Antibody variants against a Streptomyces protein

The target is a pyridoxamine 5'-phosphate oxidase N-terminal domain-containing protein from Streptomyces.

Target sequence: MSEPCPPHPEASQPFGAPHPSPAPHASPAPDSEAATRLARERNVWLCTSRANGTPHVTPVWFVHHLGRWWIGSDERAVKIRNIRRSPTVSLALEDGDHPLVAEGTTRVLTTPFPPEIVAAFREKYGWDVSASRPGAGARVLLEVRTVRWLLAGTAQ

Starting antibody Fv, with heavy and light chains each numbered sequentially: VH: EVQLVQSGAEVKKPGSSVKVSCKASGYTFTSHYISWVRQAPGQGLEWMGEIDPQNGIPYYAQKFQGRVTITADESTSTAYMELSSLRSEDTAVYYCARLNLRLGGALDYWGQGTLVTVSS VL: NFMLTQPHSVSESPGKTVTISCTRSSGNLISGSLQWYQQRPGSAPTTVIYRANERPSGVPDRFSGSIDSSSNSASLTISGLKTEDEADYYCQSYGDYSNDPVFGGGTKLTVL

The predicted pose of the binder on its target:
């Protein structure tokens, strides 16, 4: 049940605009199959940048709501340290034969979390995304704002 | 109490630029986006863009892409919106507002507005 | 993208009830991200409803909001109308895949 998703199918593509908001772009919106996949698929591969510029990729639980990917984390996680330094990320769902890839920018939210996001994690995973554990760092919510959808369609 | 206080009214000539400031107080400045919304006389509300002060990344409405620059200075808790190549149709009241994602993305506090008049 | 359509104006007598509609042109309204703003002349907007039906502190309970999924519309209902309710009202929401807020065209409420 914890099988991580495959890597991004086109890692050598040039990343897009030099700045995160050149404009709301007219690229294709995700189709209805994408909406179903975002609601049902349990893992997304999150790519962040380390301090030395090397990539870090990890599978995470997520909910997708209003053009944003929402991910719970411990504040001391590697991905949180990476995004505090460099907020640009990539996200890829697991099926490389029908790729769904997004590029985005991040911010970190502290508790209390948006109630509809807490409810969505409870519905999707049976889990309170805001619940802390003894000895762990504080819970944070990673907001990934989608800048660009990289919907390549068919794997190469 | 959350407050957003904007710079004063400006009269500008076509082709020039204007920079409006928005000083935030009463909350942690980096906890919320700051949005910019304008309203031409007798018209509705028009979103121009916003900034995440936590990372300094701005986002622009397509209509204003290339003419608007939004910045934030965490040390002074102040956001700025600069609009260049002004035209008479840019005459409007310019508002900053705080985006609250816990309230479904509502703009929960607004500045008092800054009238920018563009006339020759 | 989509539009939010509001009537240009509505009017009603003090003490009565008025309903202002906000209809989304394509895609489904998202109740978790639908707001209503009140703007009195010469003033900045203020939030009277967020998330379709929630009131900020200080907003009287005679203001209420609702969603009708079958007509893909939201409503702001103001009961017990007072002359101070005379204002422009804007709905605002987001698309499923966009972070850009969309405003309705605004409705002028006249209290006669």
């Amino acid at each position: 049940m914890s099988e991580p998703c495959p890597p991004h199918p086109e890692a050598s593509q040039p990343f897009g605009a030099p700045h995160p908001s050149p404009a709301p772009h007219a690229s294709p919106a995700p189709d209805s199959e994408a909406a179903t996949r975002l609601a049902r698929e349990r893992n997304v591969w999150l790519c962040t940048s380390r301090a030395n510029g090397t990539p870090h990729v990890t599978p995470v639980w997520f909910v997708h709501h209003l053009g944003r990917w929402w991910i719970g984390s411990d504040e001391r996680a590697v991905k949180i340290r990476n995004i505090r330094r460099s907020p640009t990320v990539s996200l890829a769902l697991e099926d490389g034969d029908h790729p769904l890839v997004a590029e985005g920018t991040t911010r970190v939210l502290t508790t209390p979390f948006p109630p509809e996001i807490v409810a969505a994690f409870r519905e999707k995973y049976g889990w309170d995304v805001s619940a802390s554990r003894p000895g762990a760092g504080a819970r944070v919510l990673l907001e990934v704002r989608t800048v660009r959808w990289l919907l390549a369609g068919t794997a190469q | 109490e959350v407050q957003l206080v904007q710079s004063g009214a400006e009269v500008k000539k076509p082709g020039s630029s204007v920079k409006v400031s928005c000083k935030a107080s009463g909350y942690t400045f980096t906890s919320h986006y700051i949005s910019w919304v304008r309203q031409a006389p007798g018209q509705g509300l028009e979103w121009m863009g916003e900034i995440d002060p936590q990372n300094g990344i701005p986002y622009y409405a397509q209509k204003f892409q290339g003419r608007v620059t939004i910045t934030a200075d965490e040390s002074t808790s102040t956001a700025y919106m600069e609009l260049s190549s002004l035209r008479s149709e840019d005459t409007a009241v310019y508002y900053c507002a705080r985006l609250n994602l816990r309230l479904g993305g509502a703009l929960d506090y607004w500045g008092q507005g800054t009238l920018v008049t563009v006339s020759s | 993208n989509f539009m939010l359509t509001q009537p240009h104006s509505v009017s009603e007598s003090p003490g009565k009830t008025v309903t202002i509609s906000c209809t989304r042109s394509s895609g489904n309204l998202i109740s978790g991200s639908l707001q209503w703003y009140q703007q009195r002349p010469g003033s900045a907007p203020t939030t009277v409803i967020y998330r379709a039906n929630e009131r900020p502190s200080g907003v009287p309970d005679r203001f209420s909001g609702s969603i009708d999924s079958s007509s893909n519309s939201a409503s702001l209902t103001i009961s017990g109308l007072k002359t101070e309710d005379e204002a422009d009202y804007y709905c605002q929401s987001y698309g499923d895949y966009s972070n850009d807020p969309v405003f309705g065209g605004g409705t002028k409420l006249t209290v006669l």

Every structure here is computed, and every outcome comes from comparing predicted interfaces rather than from measurement.

Is the mutant with heavy S31->L, I57->A and L101->F predicted to be a stronger or weaker binder than the starting design? Much weaker. Heavy F101 spreads from target R68 onto L66, W70 and E143, and heavy L31 keeps the backbone hydrogen bond to target R107. Heavy A57, however, gives up the isoleucine's packing against target P87 and T105. That loss may matter, but the replacements are not separated. The start remains the template, meaning the best design so far, on which each mutant is built.

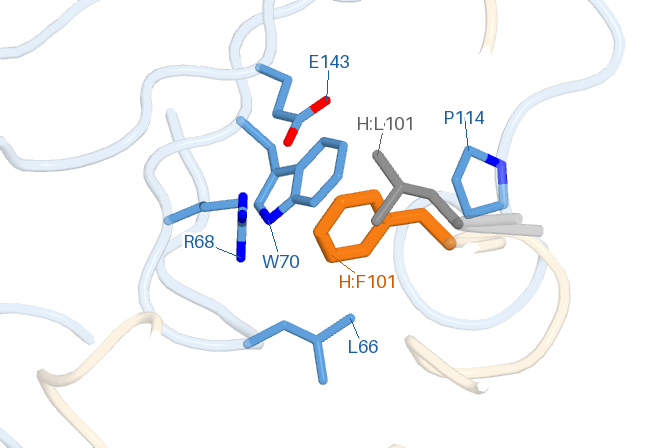
Heavy L101->F near target L66, R68, W70 and E143, with the old side chain gray, the new one orange and the target's residues blue. Here and below, any dashes link polar atoms that lie close in one sampled model; the text follows the consensus of the predictions, so the two can differ.

What does heavy Y33->D do to predicted binding strength? It lowers it sharply. The tyrosine lies against target R107 and E143 and hydrogen-bonds to E143. The mutant has no reliable modelled pose, but a short acid would plausibly lose that bond and repel the glutamate.

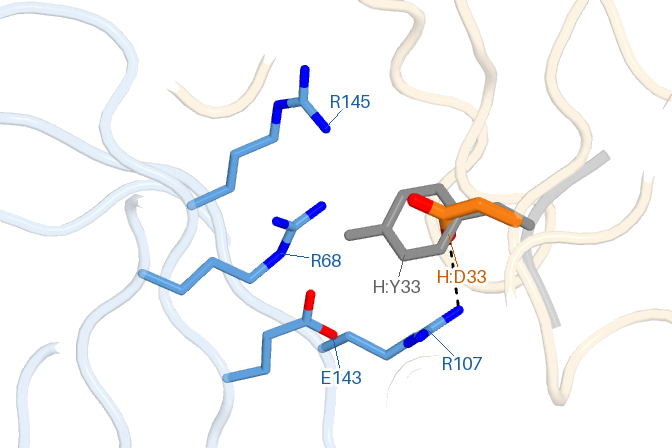
Heavy Y33->D with target R68, R107, E143 and R145.

Would the heavy Y33->V mutant be expected to bind better or worse than the template? Far worse. Again the antibody cannot be placed with confidence. Valine is uncharged, so repulsion alone cannot explain both results; more likely, both side chains lack the reach to bond with target E143.

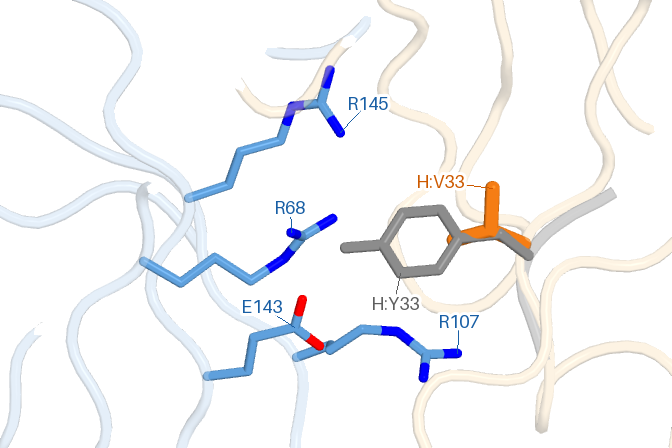
Heavy Y33->V with target R68, R107, E143 and R145.

Does light N99->I make a better or a worse binder in the prediction? A better one. Isoleucine gives up the asparagine's hydrogen bonds to target R68 and the T146 backbone but still rests against R68 and R145, while heavy Y33 gains packing and a hydrogen bond with target R145. The carbon stems of these arginines may suit a nonpolar neighbour. This mutant becomes the template.

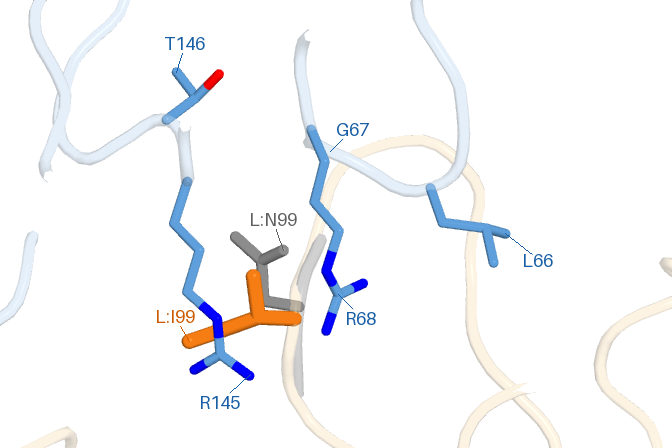
Light N99->I beside target R68, R145 and T146.

Are heavy Y33->F, E50->Q and Y59->D together favourable for predicted binding? No, unfavourable. Heavy F33 cannot make the tyrosine's hydrogen bonds to target E143 and R145, and heavy Q50 loses the salt bridge to R145. Heavy D59 forms its own bridge to that arginine but drops the hydrogen bond to target T105, and the pose shifts. The lost polar bonds are a likely cause, though no single replacement can be blamed here.

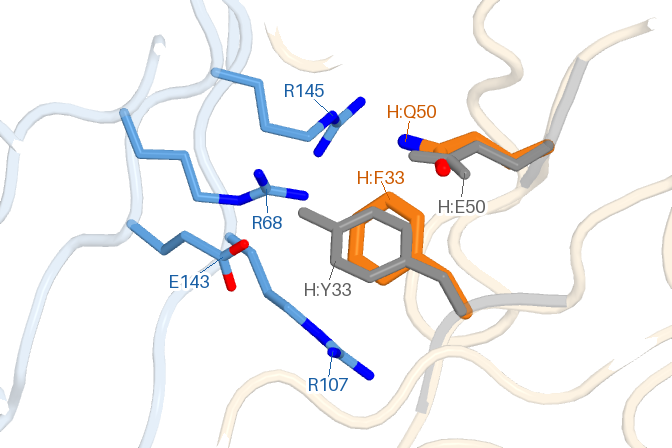
Heavy Y33->F and E50->Q near target R68, R107, E143 and R145, with the old binder laid onto the new pose.

With heavy P58->V, heavy R102->T and light S98->R, is modelled binding stronger or weaker? Weaker. Heavy R102 hydrogen-bonds to the backbone of target T110 and P112, whereas the shorter threonine only leans on P114. Heavy position 58 has no lasting contact before or after, and light position 98 only grazes the target, so losing heavy R102 is the likeliest explanation.

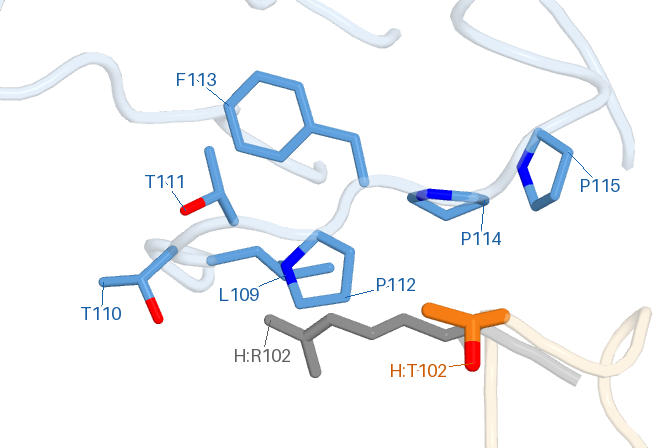
Heavy R102->T beside target T110, P112 and P114.

How does heavy Y59->G affect computed binding strength? It increases it. Glycine loses the hydrogen bond to target T105 and nearly all contact with R145. Elsewhere, heavy E50 gains a salt bridge to target R68, heavy L101 packs against the same arginine, and the heavy I57 backbone bonds to target R145, while some other contacts disappear. The benefit may come from this resettling of the neighbours. Heavy G59 joins light I99 in the template.

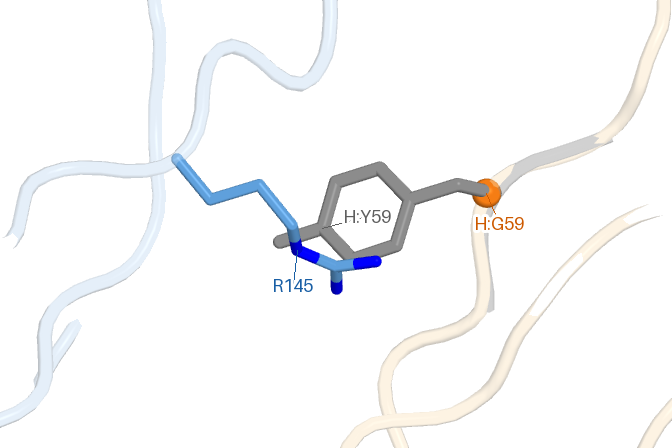
Heavy Y59->G near target R145, with the old binder laid onto the new pose.

Would a mutant carrying heavy R102->E, heavy G105->L and light S98->K be predicted to bind better or worse? Worse. Heavy L105 adds packing on target L66, R68 and W70, and light K98 reaches target A29. The glutamate side chain at heavy 102, though, cannot donate hydrogen bonds to the backbone of target T110 and P112. That loss may outweigh the added packing.

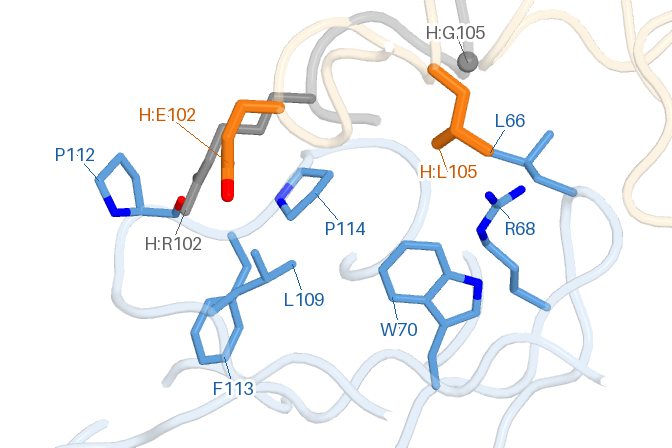
Heavy R102->E and G105->L among target L66, R68, W70, P112 and P114.

Is the antibody expected to be a better or a worse binder with light D96->Q? A worse binder. The backbone hydrogen bond to target H64 survives, but packing against A35, in a target helix, is lost. The shorter aspartate may fit there more easily, although so small a change in contacts explains little.

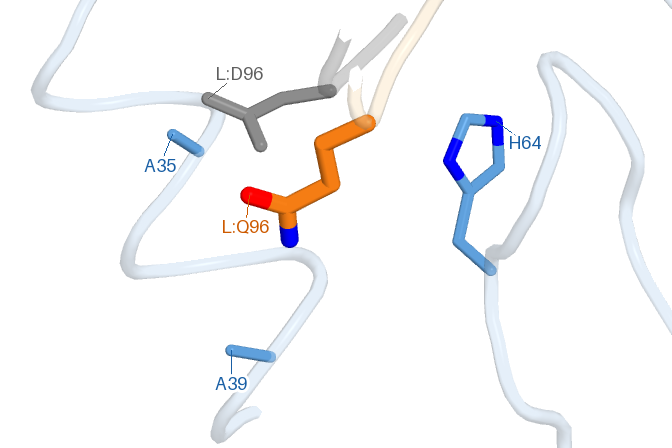
Light D96->Q near target A35, A39 and H64.

Is heavy E50->Q alone a favourable change for modelled binding? No, strongly unfavourable. The glutamate forms salt bridges with target R68 and R145, while glutamine, similar in size but neutral, hardly meets either. Heavy L101 also loses its packing on target R68 and W70, and light R51 its bridge to target E116. Negative charge appears to be what these arginines need at heavy 50.

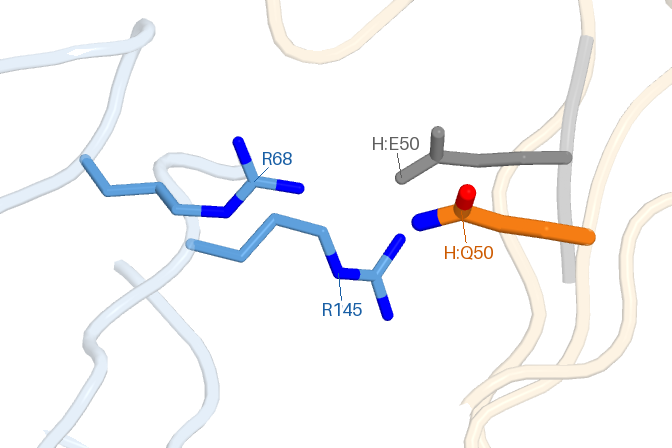
Heavy E50->Q with target R68 and R145.

Is the heavy Y33->F mutant a stronger or weaker predicted binder than the template? Far weaker. The ring still lies against target R107 and R145, but without the hydroxyl, both the hydrogen bond and the packing with E143 vanish. Together with the aspartate and valine results, this suggests that a polar link to target E143 is central to this position.

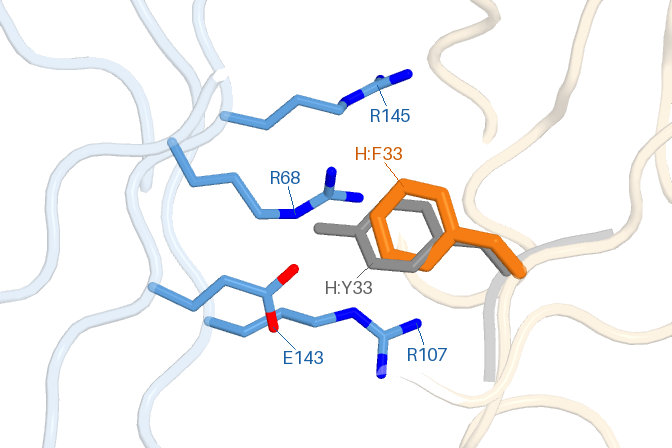
Heavy Y33->F with target R107, E143 and R145.

What is the impact of light S98->N on expected binding strength? It is essentially unaffected. Serine only brushes target L66 and G67, and asparagine adds a backbone-to-backbone hydrogen bond with G67. That bond brings no evident benefit, and the template keeps its serine.

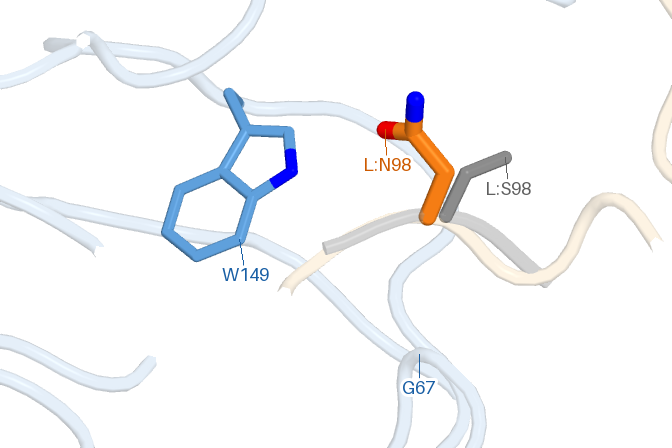
Light S98->N near target G67 and W149.

Would the heavy Q54->E mutant bind better or worse, according to the prediction? Neither; about the same. Packing against target R107 turns into a salt bridge. Heavy D52 already offers that arginine a negative charge, so another may add little. The template is unchanged.

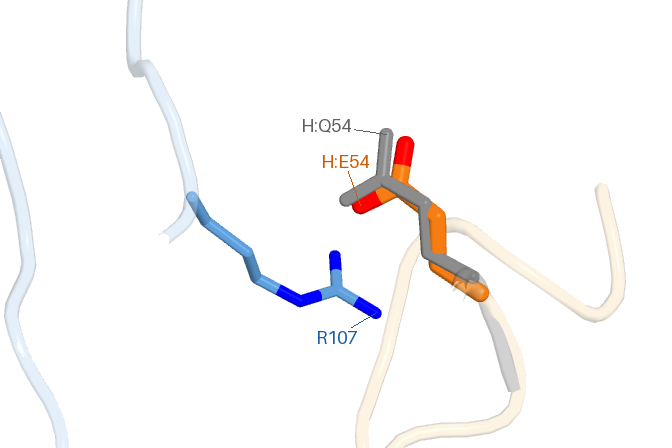
Heavy Q54->E beside target R107.

Do heavy G59->Y, light S33->G and light I99->A give a better or a worse modelled binder? A better binder. The restored heavy Y59 again hydrogen-bonds to target T105 and lies against R145, while light G33 largely releases target L66. Light A99 nestles against target R68 and R145 and makes a backbone-to-backbone bond with G67, perhaps because a small side chain lets the loops approach. Removing heavy Y59 helped earlier, so its value may depend on its surroundings, and no replacement can take sole credit. All three enter the template.

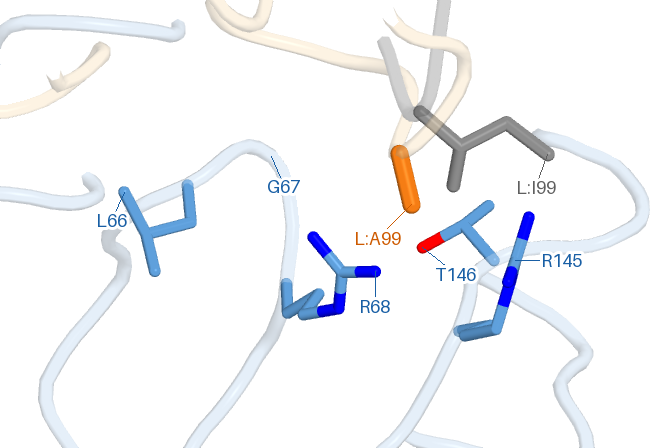
Light I99->A beside target G67, R68 and R145.

Is heavy Y33->R favourable for computed binding? It is neutral, neither helpful nor harmful. Arginine exchanges the tyrosine's hydrogen bond for a salt bridge with target E143, but brings positive charge close to target R68, R107 and R145. Attraction and repulsion may cancel, and keeping a link to E143 would explain why it fares better than aspartate, valine or phenylalanine. The template retains tyrosine.

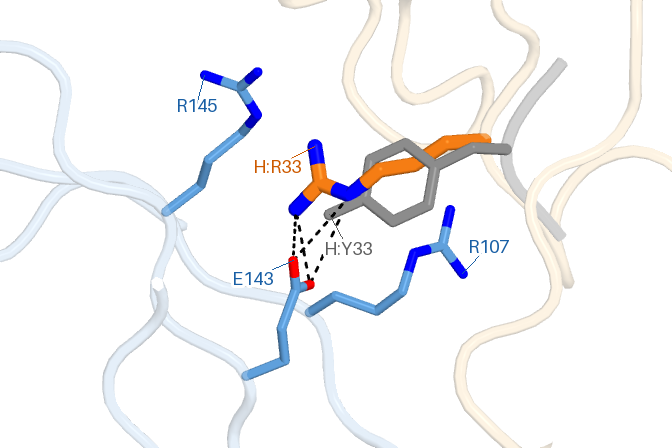
Heavy Y33->R with target R107, E143 and R145.

Is predicted binding stronger or weaker with heavy Y59->H? Neither; it is on par with the template. Histidine preserves the hydrogen bond to target T105 and the packing on R145, and adds packing on T105 and a bond to R145. One polar ring seems able to stand in for the other, and the tyrosine stays.

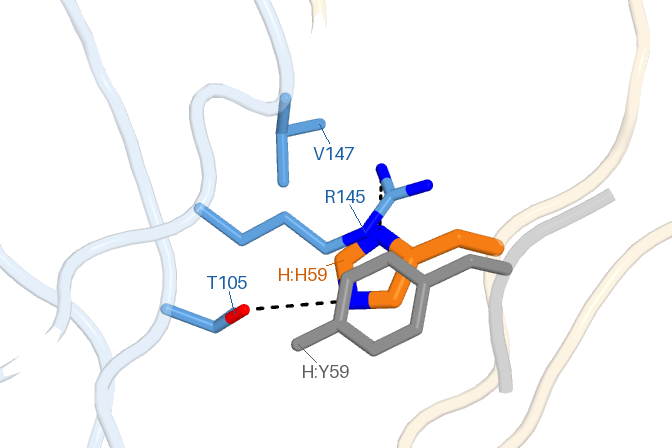
Heavy Y59->H near target T105, R145 and V147.

Are heavy R102->D, light D96->Y and light A99->P expected to make a better or a worse binder? A worse one. Light Y96 keeps the contacts with target A35 and H64, and light P99 trades the backbone bond with target G67 for one to R68. Heavy D102 loses the hydrogen bonds to the backbone of target T110 and P112. This echoes the threonine and glutamate mutants, although heavy 102 is never changed alone.

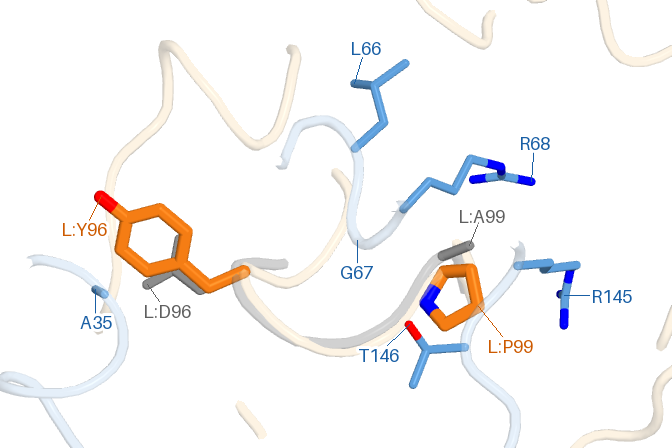
Light A99->P and D96->Y among target A35, G67, R68, R145 and T146.

The best design overall is the template produced by heavy G59->Y, light S33->G and light I99->A. Because heavy 59 returns to tyrosine, it differs from the start only by light S33->G and N99->A, yet it is predicted to bind far better.

Its sequence: VH: EVQLVQSGAEVKKPGSSVKVSCKASGYTFTSHYISWVRQAPGQGLEWMGEIDPQNGIPYYAQKFQGRVTITADESTSTAYMELSSLRSEDTAVYYCARLNLRLGGALDYWGQGTLVTVSS VL: NFMLTQPHSVSESPGKTVTISCTRSSGNLISGGLQWYQQRPGSAPTTVIYRANERPSGVPDRFSGSIDSSSNSASLTISGLKTEDEADYYCQSYGDYSADPVFGGGTKLTVL

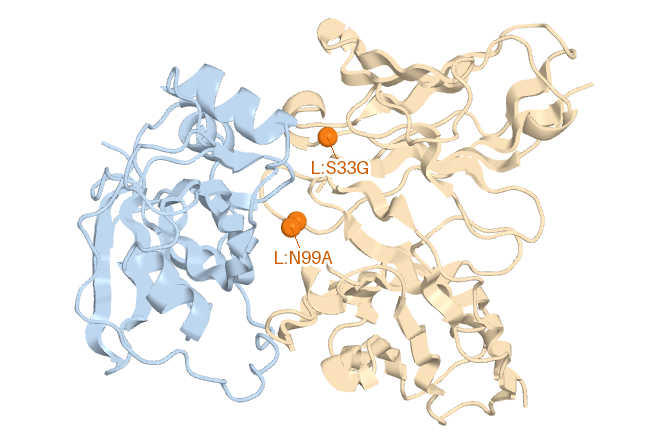
The whole final complex, with the target pale blue, the binder pale orange and the side chains that differ from the start as orange spheres.

What, then, does this target want from a binder? The predictions favour polar partners for its charged patch of R68, R107, E143 and R145. The clearest needs are an acid at heavy 50 and a long hydrogen-bond donor at heavy 33 that reaches target E143, either tyrosine or arginine. Less directly, they favour arginine at heavy 102 for the backbone of target T110 and P112, and isoleucine at heavy 57 against target P87 and T105. Heavy 59 is more tolerant, accepting tyrosine, histidine or, in one setting, glycine.

On the light chain, the predictions favour a nonpolar residue at 99 against target R145, with alanine there and glycine at 33 in the best combination, and they prefer aspartate to glutamine at 96. They argue against neutralising heavy E50, breaking the link from heavy 33 to target E143, or counting on extra bulk or an added polar bond elsewhere to improve binding.